The target is a predicted nuclease of the RNase H fold, HicB family, from Methylobacteriaceae.

Target sequence: MQGYIAIIQPPDSSGEYAVVFPDVPGCASCGETFASAVEAGREALSLHLGSMRADGEALPVARSYETILADPDWAEERQGATLQLITPRALTGERVRVNITIDKGLLRQADEAAQARGLTRSGLIEDALAATIGA

Starting nanobody, numbered sequentially along the chain: EVQLVESGGGTVQPGGSLRLSCEVSGTSSIFINMGWDRQAPGKQRELVATIYSSGGTEYADSVKGRFAISRDKDKNTVYLEMNNLKPEDTAVYYCDVKLISRGRLKVSDSWGQGTQVTVSS

Predicted complex (target, then binder):
């Protein structure tokens, strides 16, 4: 899994931590604490790269910590910030744990259908998603 | 300095359709999400739909299957297609954005003045 350097800026007095990725244009997140901002950053990065892959786009080239630290285009953003390598969750072939909210009655029907087919809940959900998006 | 201009509200009969637009201008920023909230008289403001920078979308349960959010990246415009409108959809609809400004990397929330949607026979 290819990780990307994030710039994580704390709020001045109140508000949220900002997370941006110099090498992944348009990818951003925030959080009330450093830890929650990093986790939101990991989720945002994972979704952004997954979307690019789904569209057939090449993933961005990830530059090193040292290269980003020296990049004049990001000098102002680095002031007072933490630079951190953030690795996306599994991008291909790996199962990812997700939390979703689903109608309880529908979920019961899905579990019954999965059992009838010899599948786990996760297996049925993956099959349904693949069928819906034409994969 | 961020300016949000909503349009497309109005009065329609039940079962009708409307398209709301929100044009965002006034800054160079990285968007975390853009979306729509609504507030009916005497009620709390509620999330209607959100589109994230990744392209992911979320909807309130009450509008799923009827409303569709989309974004025109070239124009910094977000849209809400509202179909099969019901009287309970009557509210002021607010465009909202959450973004990070280049430079200081400050997180900010912005929303517009709102546009009235009325569903009545």
């Amino acid at each position: 899994m290819q990780g990307y350097i994030a710039i994580i800026q704390p709020p001045d007095s109140s508000g949220e931590y900002a997370v941006v990725f110099p090498d992944v244009p348009g990818c951003a997140s925030c959080g009330e604490t450093f830890a929650s901002a990093v986790e939101a950053g990991r989720e945002a990065l994972s979704l952004h790269l997954g979307s690019m892959r789904a569209d057939g786009e090449a993933l961005p080239v990830a530059r090193s910590y040292e290269t980003i630290l020296a990049d004049p285009d990001w000098a102002e953003e680095r002031q007072g910030a933490t630079l951190q390598l953030i690795t996306p969750r599994a991008l291909t072939g790996e199962r990812v744990r997700v939390n979703i909210t689903i109608d309880k009655g529908l979920l019961r029907q899905a579990d019954e259908a999965a059992q009838a087919r010899g599948l786990t809940r996760s297996g049925l959900i993956e099959d349904a998603l693949a069928a819906t998006i034409g994969a | 300095e961020v300016q949000l201009v909503e349009s497309g509200g109005g009065t329609v009969q039940p079962g009708g359709s409307l398209r709301l637009s929100c044009e965002v201008s006034g800054t160079s920023s990285i968007f975390i999400n853009m979306g729509w909230d609504r507030q009916a008289p005497g009620k709390q403001r509620e999330l209607v739909a959100t589109i994230y920078s990744s392209g992911g979308t979320e909807y309130a349960d009450s509008v799923k299957g009827r409303f569709a959010i989309s974004r025109d990246k070239d124009k910094n415009t977000v849209y809400l297609e509202m179909n099969n409108l019901k009287p309970e959809d009557t509210a002021v609809y607010y465009c909202d954005v959450k973004l990070i400004s280049r430079g200081r990397l400050k997180v900010s929330d912005s929303w517009g003045q709102g546009t009235q949607v009325t569903v009545s026979s």

All structures and all effects on binding described here are computed predictions, not measurements.

## Positions 54, 100 and 102

The nanobody's S54, in CDR2, rests against target L47. In CDR3, I100 lies on target A18 and V20, while R102 engages D73 and W74 and forms a salt bridge with E77. What happens with S54→G, I100→F and R102→E together?

The mutant ranks worse, so the start remains the working design. The pose shifts, G54 only grazes L47, and F100 reaches additionally to target Q9 and E77. E102 holds no lasting contact. Placing an acid near E77 plausibly hurts, though the three replacements cannot be separated.

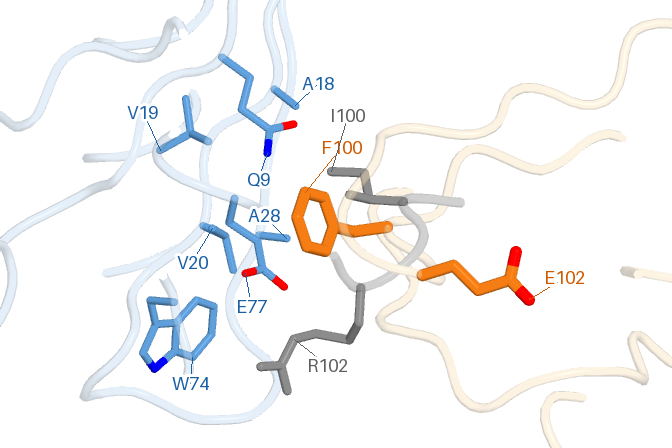
I100→F and R102→E near target A18, V20, W74 and E77, with old side chains gray, new ones orange and target residues blue. Here and below, any dashes link polar atoms that lie close in one sampled model; the text goes by what most predictions agree on, which may be fewer bonds.

## Positions 30, 31, 54 and 98

In CDR1, I30 sits against target V20, G26 and A28, and F31 brushes the last two. S54 meets target L47, and K98 pairs with target E16 and touches C30. How do I30→L, F31→P, S54→A and K98→Q fare?

The predicted loss is large, and the working design stands. No reliable pose emerges. Proline may distort the loop, and glutamine lacks the charge for a salt bridge, but neither can be singled out.

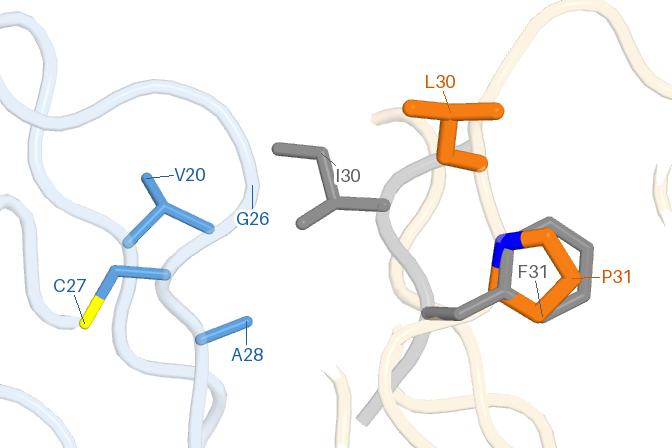
I30→L and F31→P, laid onto the earlier pose, beside target V20, G26 and A28.

## Three smaller residues in CDR1

Beside I30 and F31, the nanobody's I32 covers target A28, S29 and C30. What if all three shrink, through I30→G, F31→T and I32→V?

The calculation disfavors this mutant, and it is dropped. V32 keeps the same partners, but G30 leaves V20 and, like T31, only skims G26 and A28. The pose shifts, and R102 loses target D73 and W74. Less hydrophobic bulk may leave the loop poorly seated.

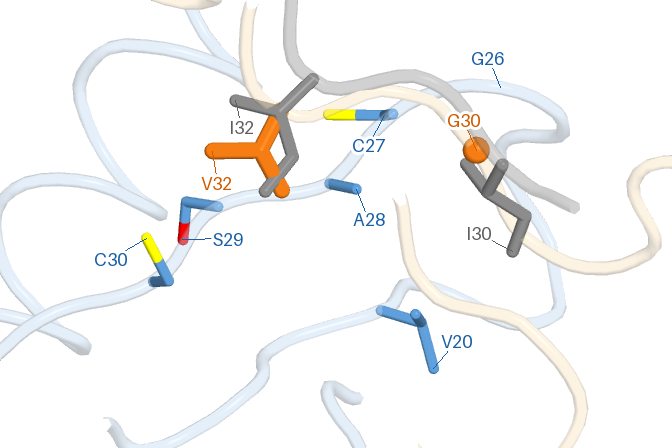
I32→V and I30→G against target V20 and the stretch from G26 to C30.

## Positions 29, 54 and 56

The nanobody's S29 and G56 have no stable partners, while S54 contacts target L47. What comes of S29→G, S54→G and G56→R?

The result is a predicted gain, and this mutant becomes the working design. R56 forms a salt bridge with target E43 and lies against L47. G54 only lightly meets that helix, and G29 makes no lasting contact. The new charge pair is the likeliest explanation, although the glycines may contribute.

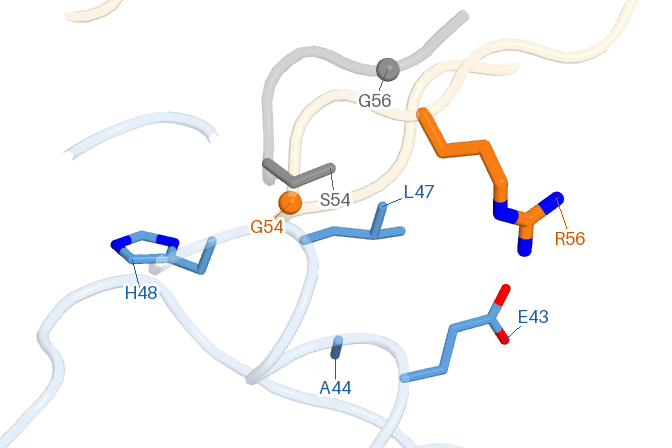
S54→G and G56→R beside target E43, A44, L47 and H48.

## Positions 30, 53 and 100

The nanobody's S53 hydrogen-bonds to the backbone of target A28, and I30 and I100 both lean on target V20. How does the interface respond to I30→L, S53→T and I100→D?

The predicted effect is strongly negative, and none is kept. The mutant has no dependable pose. Burying aspartate against nonpolar A18 and V20 should be costly, but threonine's extra methyl group could also interfere.

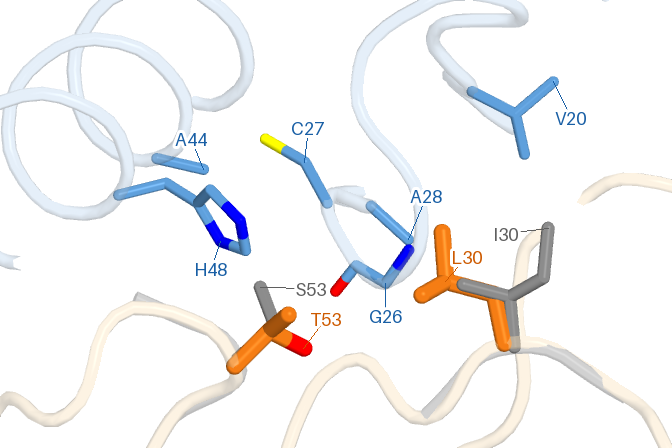
I30→L and S53→T, laid onto the earlier pose, near target V20, A28 and H48.

## Position 31

The nanobody's F31 makes only glancing contact with target G26 and A28. What does F31→S do on its own?

It ranks far worse, so phenylalanine stays. S31 has no steady partner and the pose shifts, pulling I30 off target V20 and R102 off D73 and W74. The ring's own contacts hardly explain this. It may instead support the shape of CDR1, which would fit both earlier mutants that replace it.

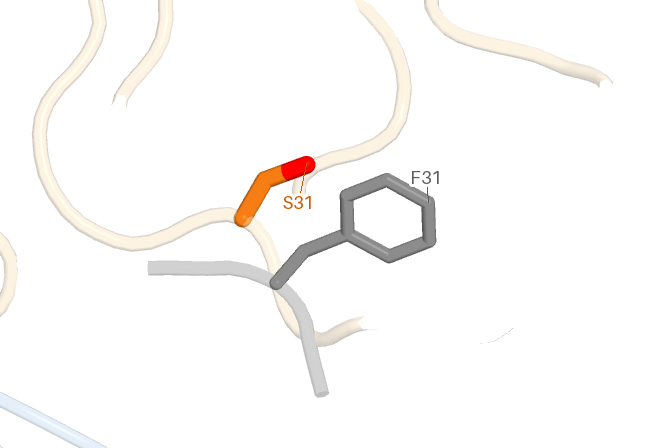
F31→S, with no target residue close enough to be drawn.

## Positions 28, 30, 107 and 109

The nanobody's S28 and D109 lack steady contacts. I30 meets target V20, G26 and A28, and V107 meets E16, A18 and C30. What follows from S28→D, I30→L, V107→I and D109→R?

The calculation favors the mutant, and all four pass into the working design. I107 touches target S14, E16 and A18, while L30 retains only V20. D28 and R109 find no partner. The larger isoleucine may fit its site better, but its share is unknown. Since leucine is tolerated at 30, it probably does not explain the earlier losses that include it.

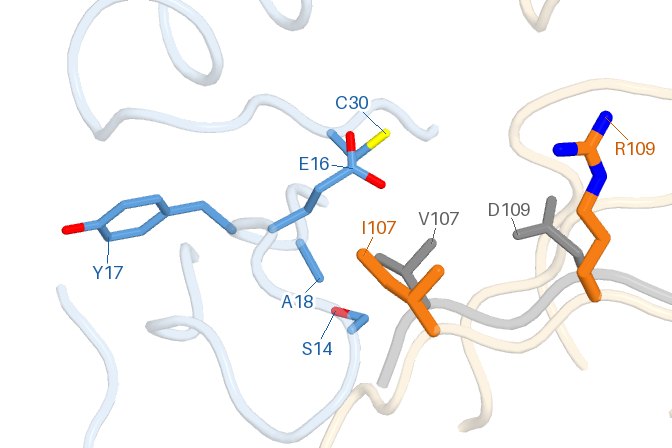
V107→I and D109→R, shown with target S14, E16, A18 and C30.

## Position 32

The nanobody's I32 now rests on target S29 and C30. What is the effect of removing one carbon with I32→V?

The ranking is essentially unchanged, and the working design keeps isoleucine. V32 touches the same two residues, and K98 picks up contact with target C30. Either branched hydrophobic side chain seems sufficient here.

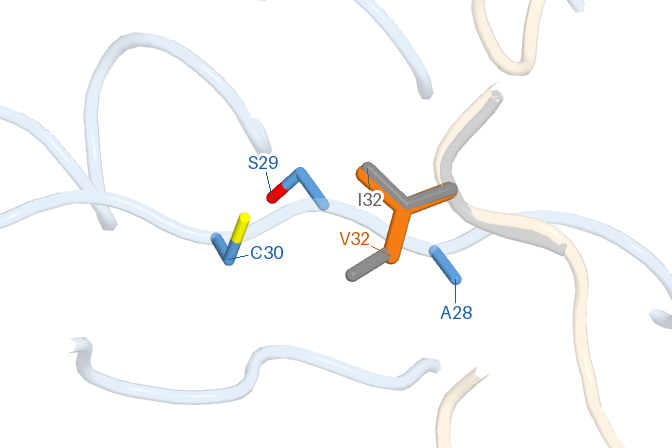
I32→V next to target A28, S29 and C30.

## Positions 30, 56 and 107

The nanobody's L30 contacts target V20, R56 pairs with E43, and I107 lies across S14, E16 and A18. Where do L30→V, R56→K and I107→D lead?

They bring a large predicted loss and are discarded. K56 preserves the salt bridge, but V30 trades V20 for G26 and A28, and D107 loses steady contact. R102 also gives up target D73, W74 and its salt bridge with E77. Aspartate is a natural suspect, since it replaces a hydrophobic contact with a like charge near E16.

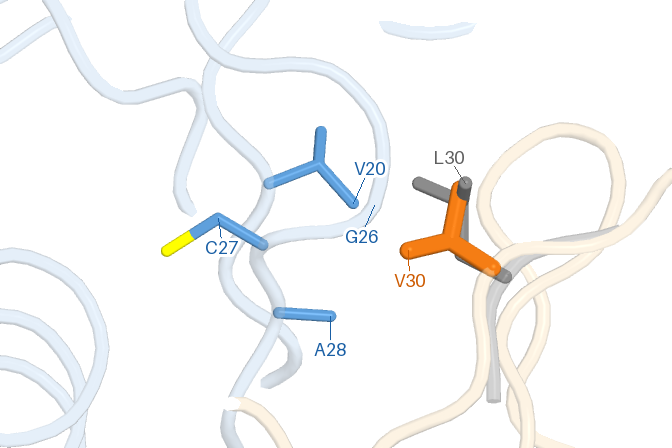
L30→V beside target V20, G26, C27 and A28.

## Positions 31, 32 and 100

The nanobody's F31 skims target G26 and A28, I32 meets S29 and C30, and I100 covers A18 and V20. What do F31→N, I32→Y and I100→Y produce?

This mutant is strongly disfavored by the calculation and is set aside. No trustworthy pose is found. The tyrosines may be too bulky, but losing F31 is already very costly alone, so their role remains uncertain.

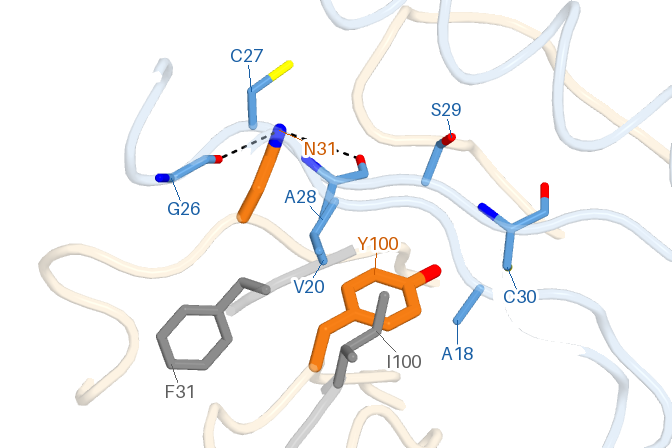
I100→Y and F31→N, shown with target A18, V20 and G26 to C30.

## Position 99

The nanobody's L99 lies in CDR3, between two interface residues, without a steady target contact of its own. How does L99→T compare?

The predicted effect is positive, and T99 joins the working design. It has no steady contact either, but L30 gains target G26 and R102 settles against E77. Threonine's preference for extended backbones might help position CDR3, though the contacts do not establish a cause.

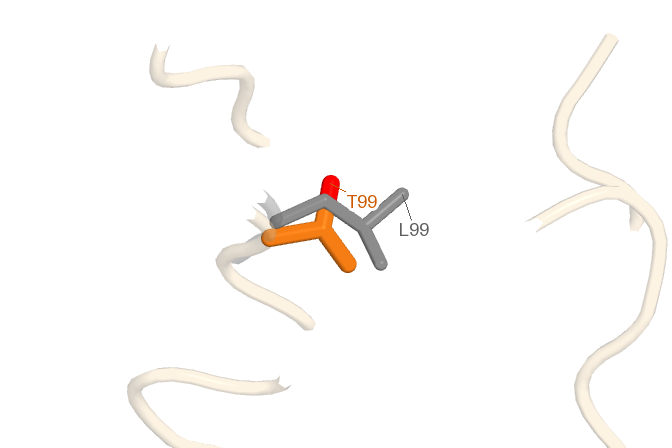
L99→T, with no target residue near enough to be drawn.

## Position 53

The nanobody's S53 now nestles against target A28 and hydrogen-bonds to H48 and to the backbone of G26 and A28. S53→T keeps the hydroxyl and adds a methyl group. What does that do?

It causes a large predicted loss, so serine stays. T53 makes none of those hydrogen bonds and only brushes target G26, C27, A28 and H48. The site appears too tight for a branched side chain, which may also account for the earlier result with T53.

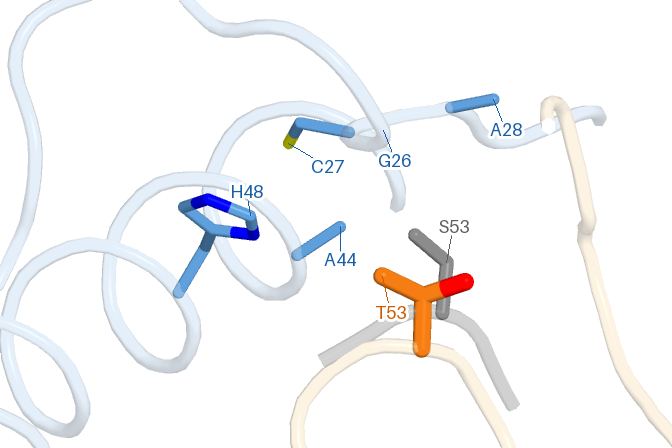
S53→T among target G26, C27, A28, A44 and H48.

## Position 103

The nanobody's G103 uses its backbone to hydrogen-bond with target E77, in an acidic stretch. What happens when G103→R adds a positive side chain?

The mutant ranks worse and is not adopted. R103 keeps the backbone bonds and touches target E76, but forms no salt bridge. Its neighbor R102 loses the bond to D73 and its close fit against E77. Glycine may permit a loop shape that serves R102 better.

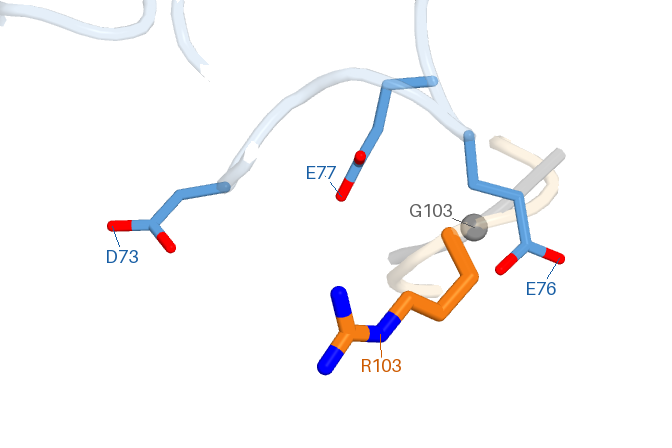
G103→R near target D73, E76 and E77.

## Positions 30, 55, 102 and 103

The nanobody's L30 touches target V20 and G26, and G55 has no stable partner. R102 holds target D73, W74 and E77, with G103 also bonding to E77. What results from L30→R, G55→A, R102→S and G103→N?

The predicted effect is strongly negative, leaving the working design as it is. R30 abandons its former site for W74 and a salt bridge with E77. S102 merely rests on E77, N103 grazes E76, and A55 stays out of contact. The relocated salt bridge apparently cannot make up for the lost hydrophobic contact and hydrogen bonds.

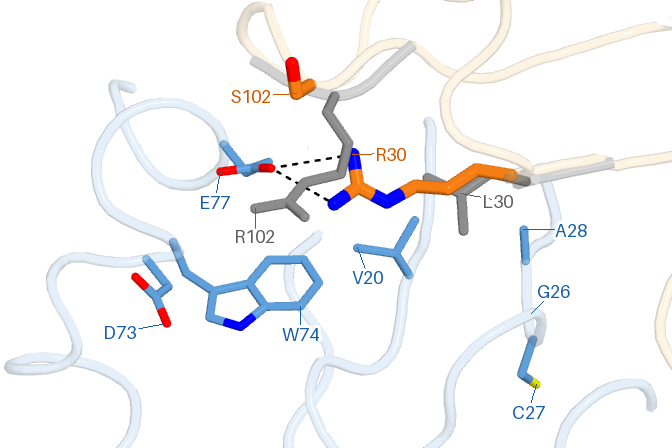
L30→R and R102→S, shown with target V20, G26, D73, W74 and E77.

## Positions 29, 32, 106 and 107

The nanobody's G29 lightly touches target G26, and K106 does the same to D12. I32 covers target A28 to C30, and I107 meets S14, E16 and A18. How do G29→F, I32→V, K106→R and I107→V fare?

The outcome is a predicted loss, and none carries forward. R106 and the unchanged R104 both form salt bridges with target D12. However, F29 finds no partner, V32 loses A28, and V107 exchanges S14 for C30. S53 also fits less closely against A28. Looser packing may outweigh the added charge pairs.

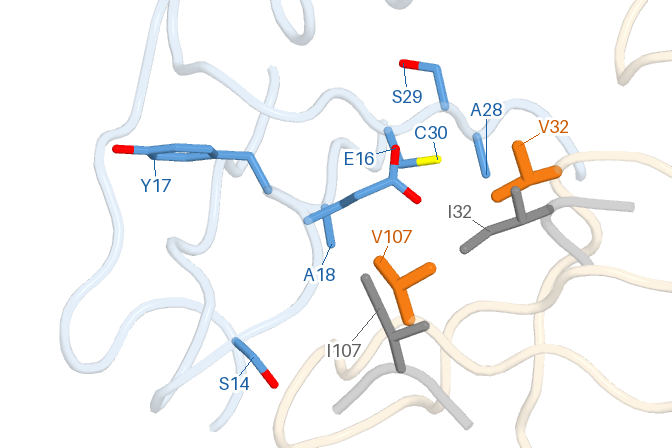
I107→V and I32→V against target S14, E16, A18 and A28 to C30.

## Positions 32, 56 and 107

The nanobody's R56 pairs with target E43, while I32 lies on A28 to C30 and I107 on S14, E16 and A18. What about restoring two starting residues, R56→G and I107→V, alongside I32→V?

The calculation disfavors the combination, and the working design holds. V32 keeps its partners, V107 again swaps S14 for C30, and G56 only skims target L47. The E43 salt bridge disappears, as does S53's bond to target G26. Because I32→V alone is neutral in an earlier background, the two reversions probably carry the cost.

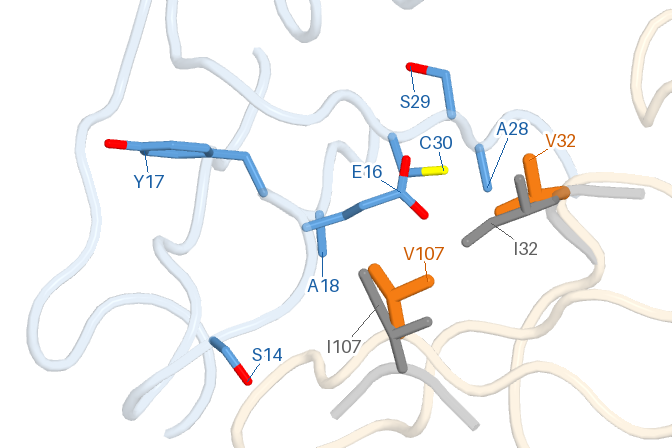
I107→V and I32→V beside target S14, E16, A18, S29 and C30.

## What this target wants from a binder

The best design carries S28→D, S29→G, I30→L, S54→G, G56→R, L99→T, V107→I and D109→R. It ranks far better than the start, with a confidently predicted interface.

Final sequence: EVQLVESGGGTVQPGGSLRLSCEVSGTDGLFINMGWDRQAPGKQRELVATIYSGGRTEYADSVKGRFAISRDKDKNTVYLEMNNLKPEDTAVYYCDVKTISRGRLKISRSWGQGTQVTVSS

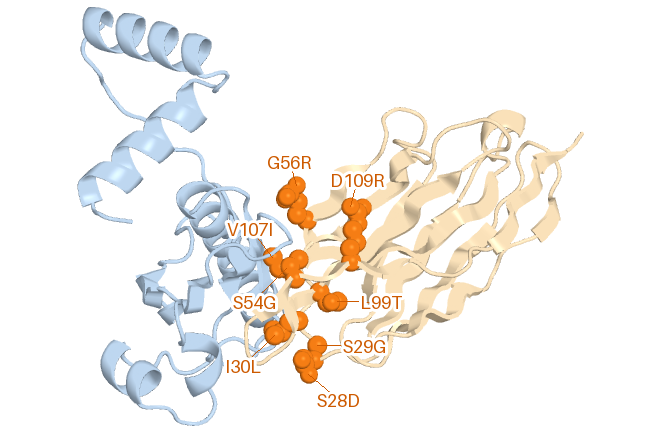
The final complex, with the target pale blue, the nanobody pale orange and side chains that differ from the start as orange spheres.

The predictions favor aliphatic side chains over the target's strands: leucine or isoleucine at nanobody position 30, isoleucine or valine at 32, and isoleucine at 100 and 107. L105, never varied, extends this patch over target I7, Q9 and V20. Around it, positive residues meet target acids, with K98 at E16, R56 at E43 and R102 at E77.

They also favor small residues where the backbone comes close. S53 bonds to target G26, A28 and H48, while the backbones of G54 and G103 bond to H48 and E77, respectively. Phenylalanine at 31 and threonine at 99 seem to help indirectly.

The clearest changes to avoid are threonine at 53, serine at 31 and arginine at 103, each disfavored alone. Acids at 100, 102 or 107 and aromatic rings at 32 or 100 also look unpromising, though they appear only in combinations. An extra salt bridge does not assure a predicted gain when existing contacts loosen around it.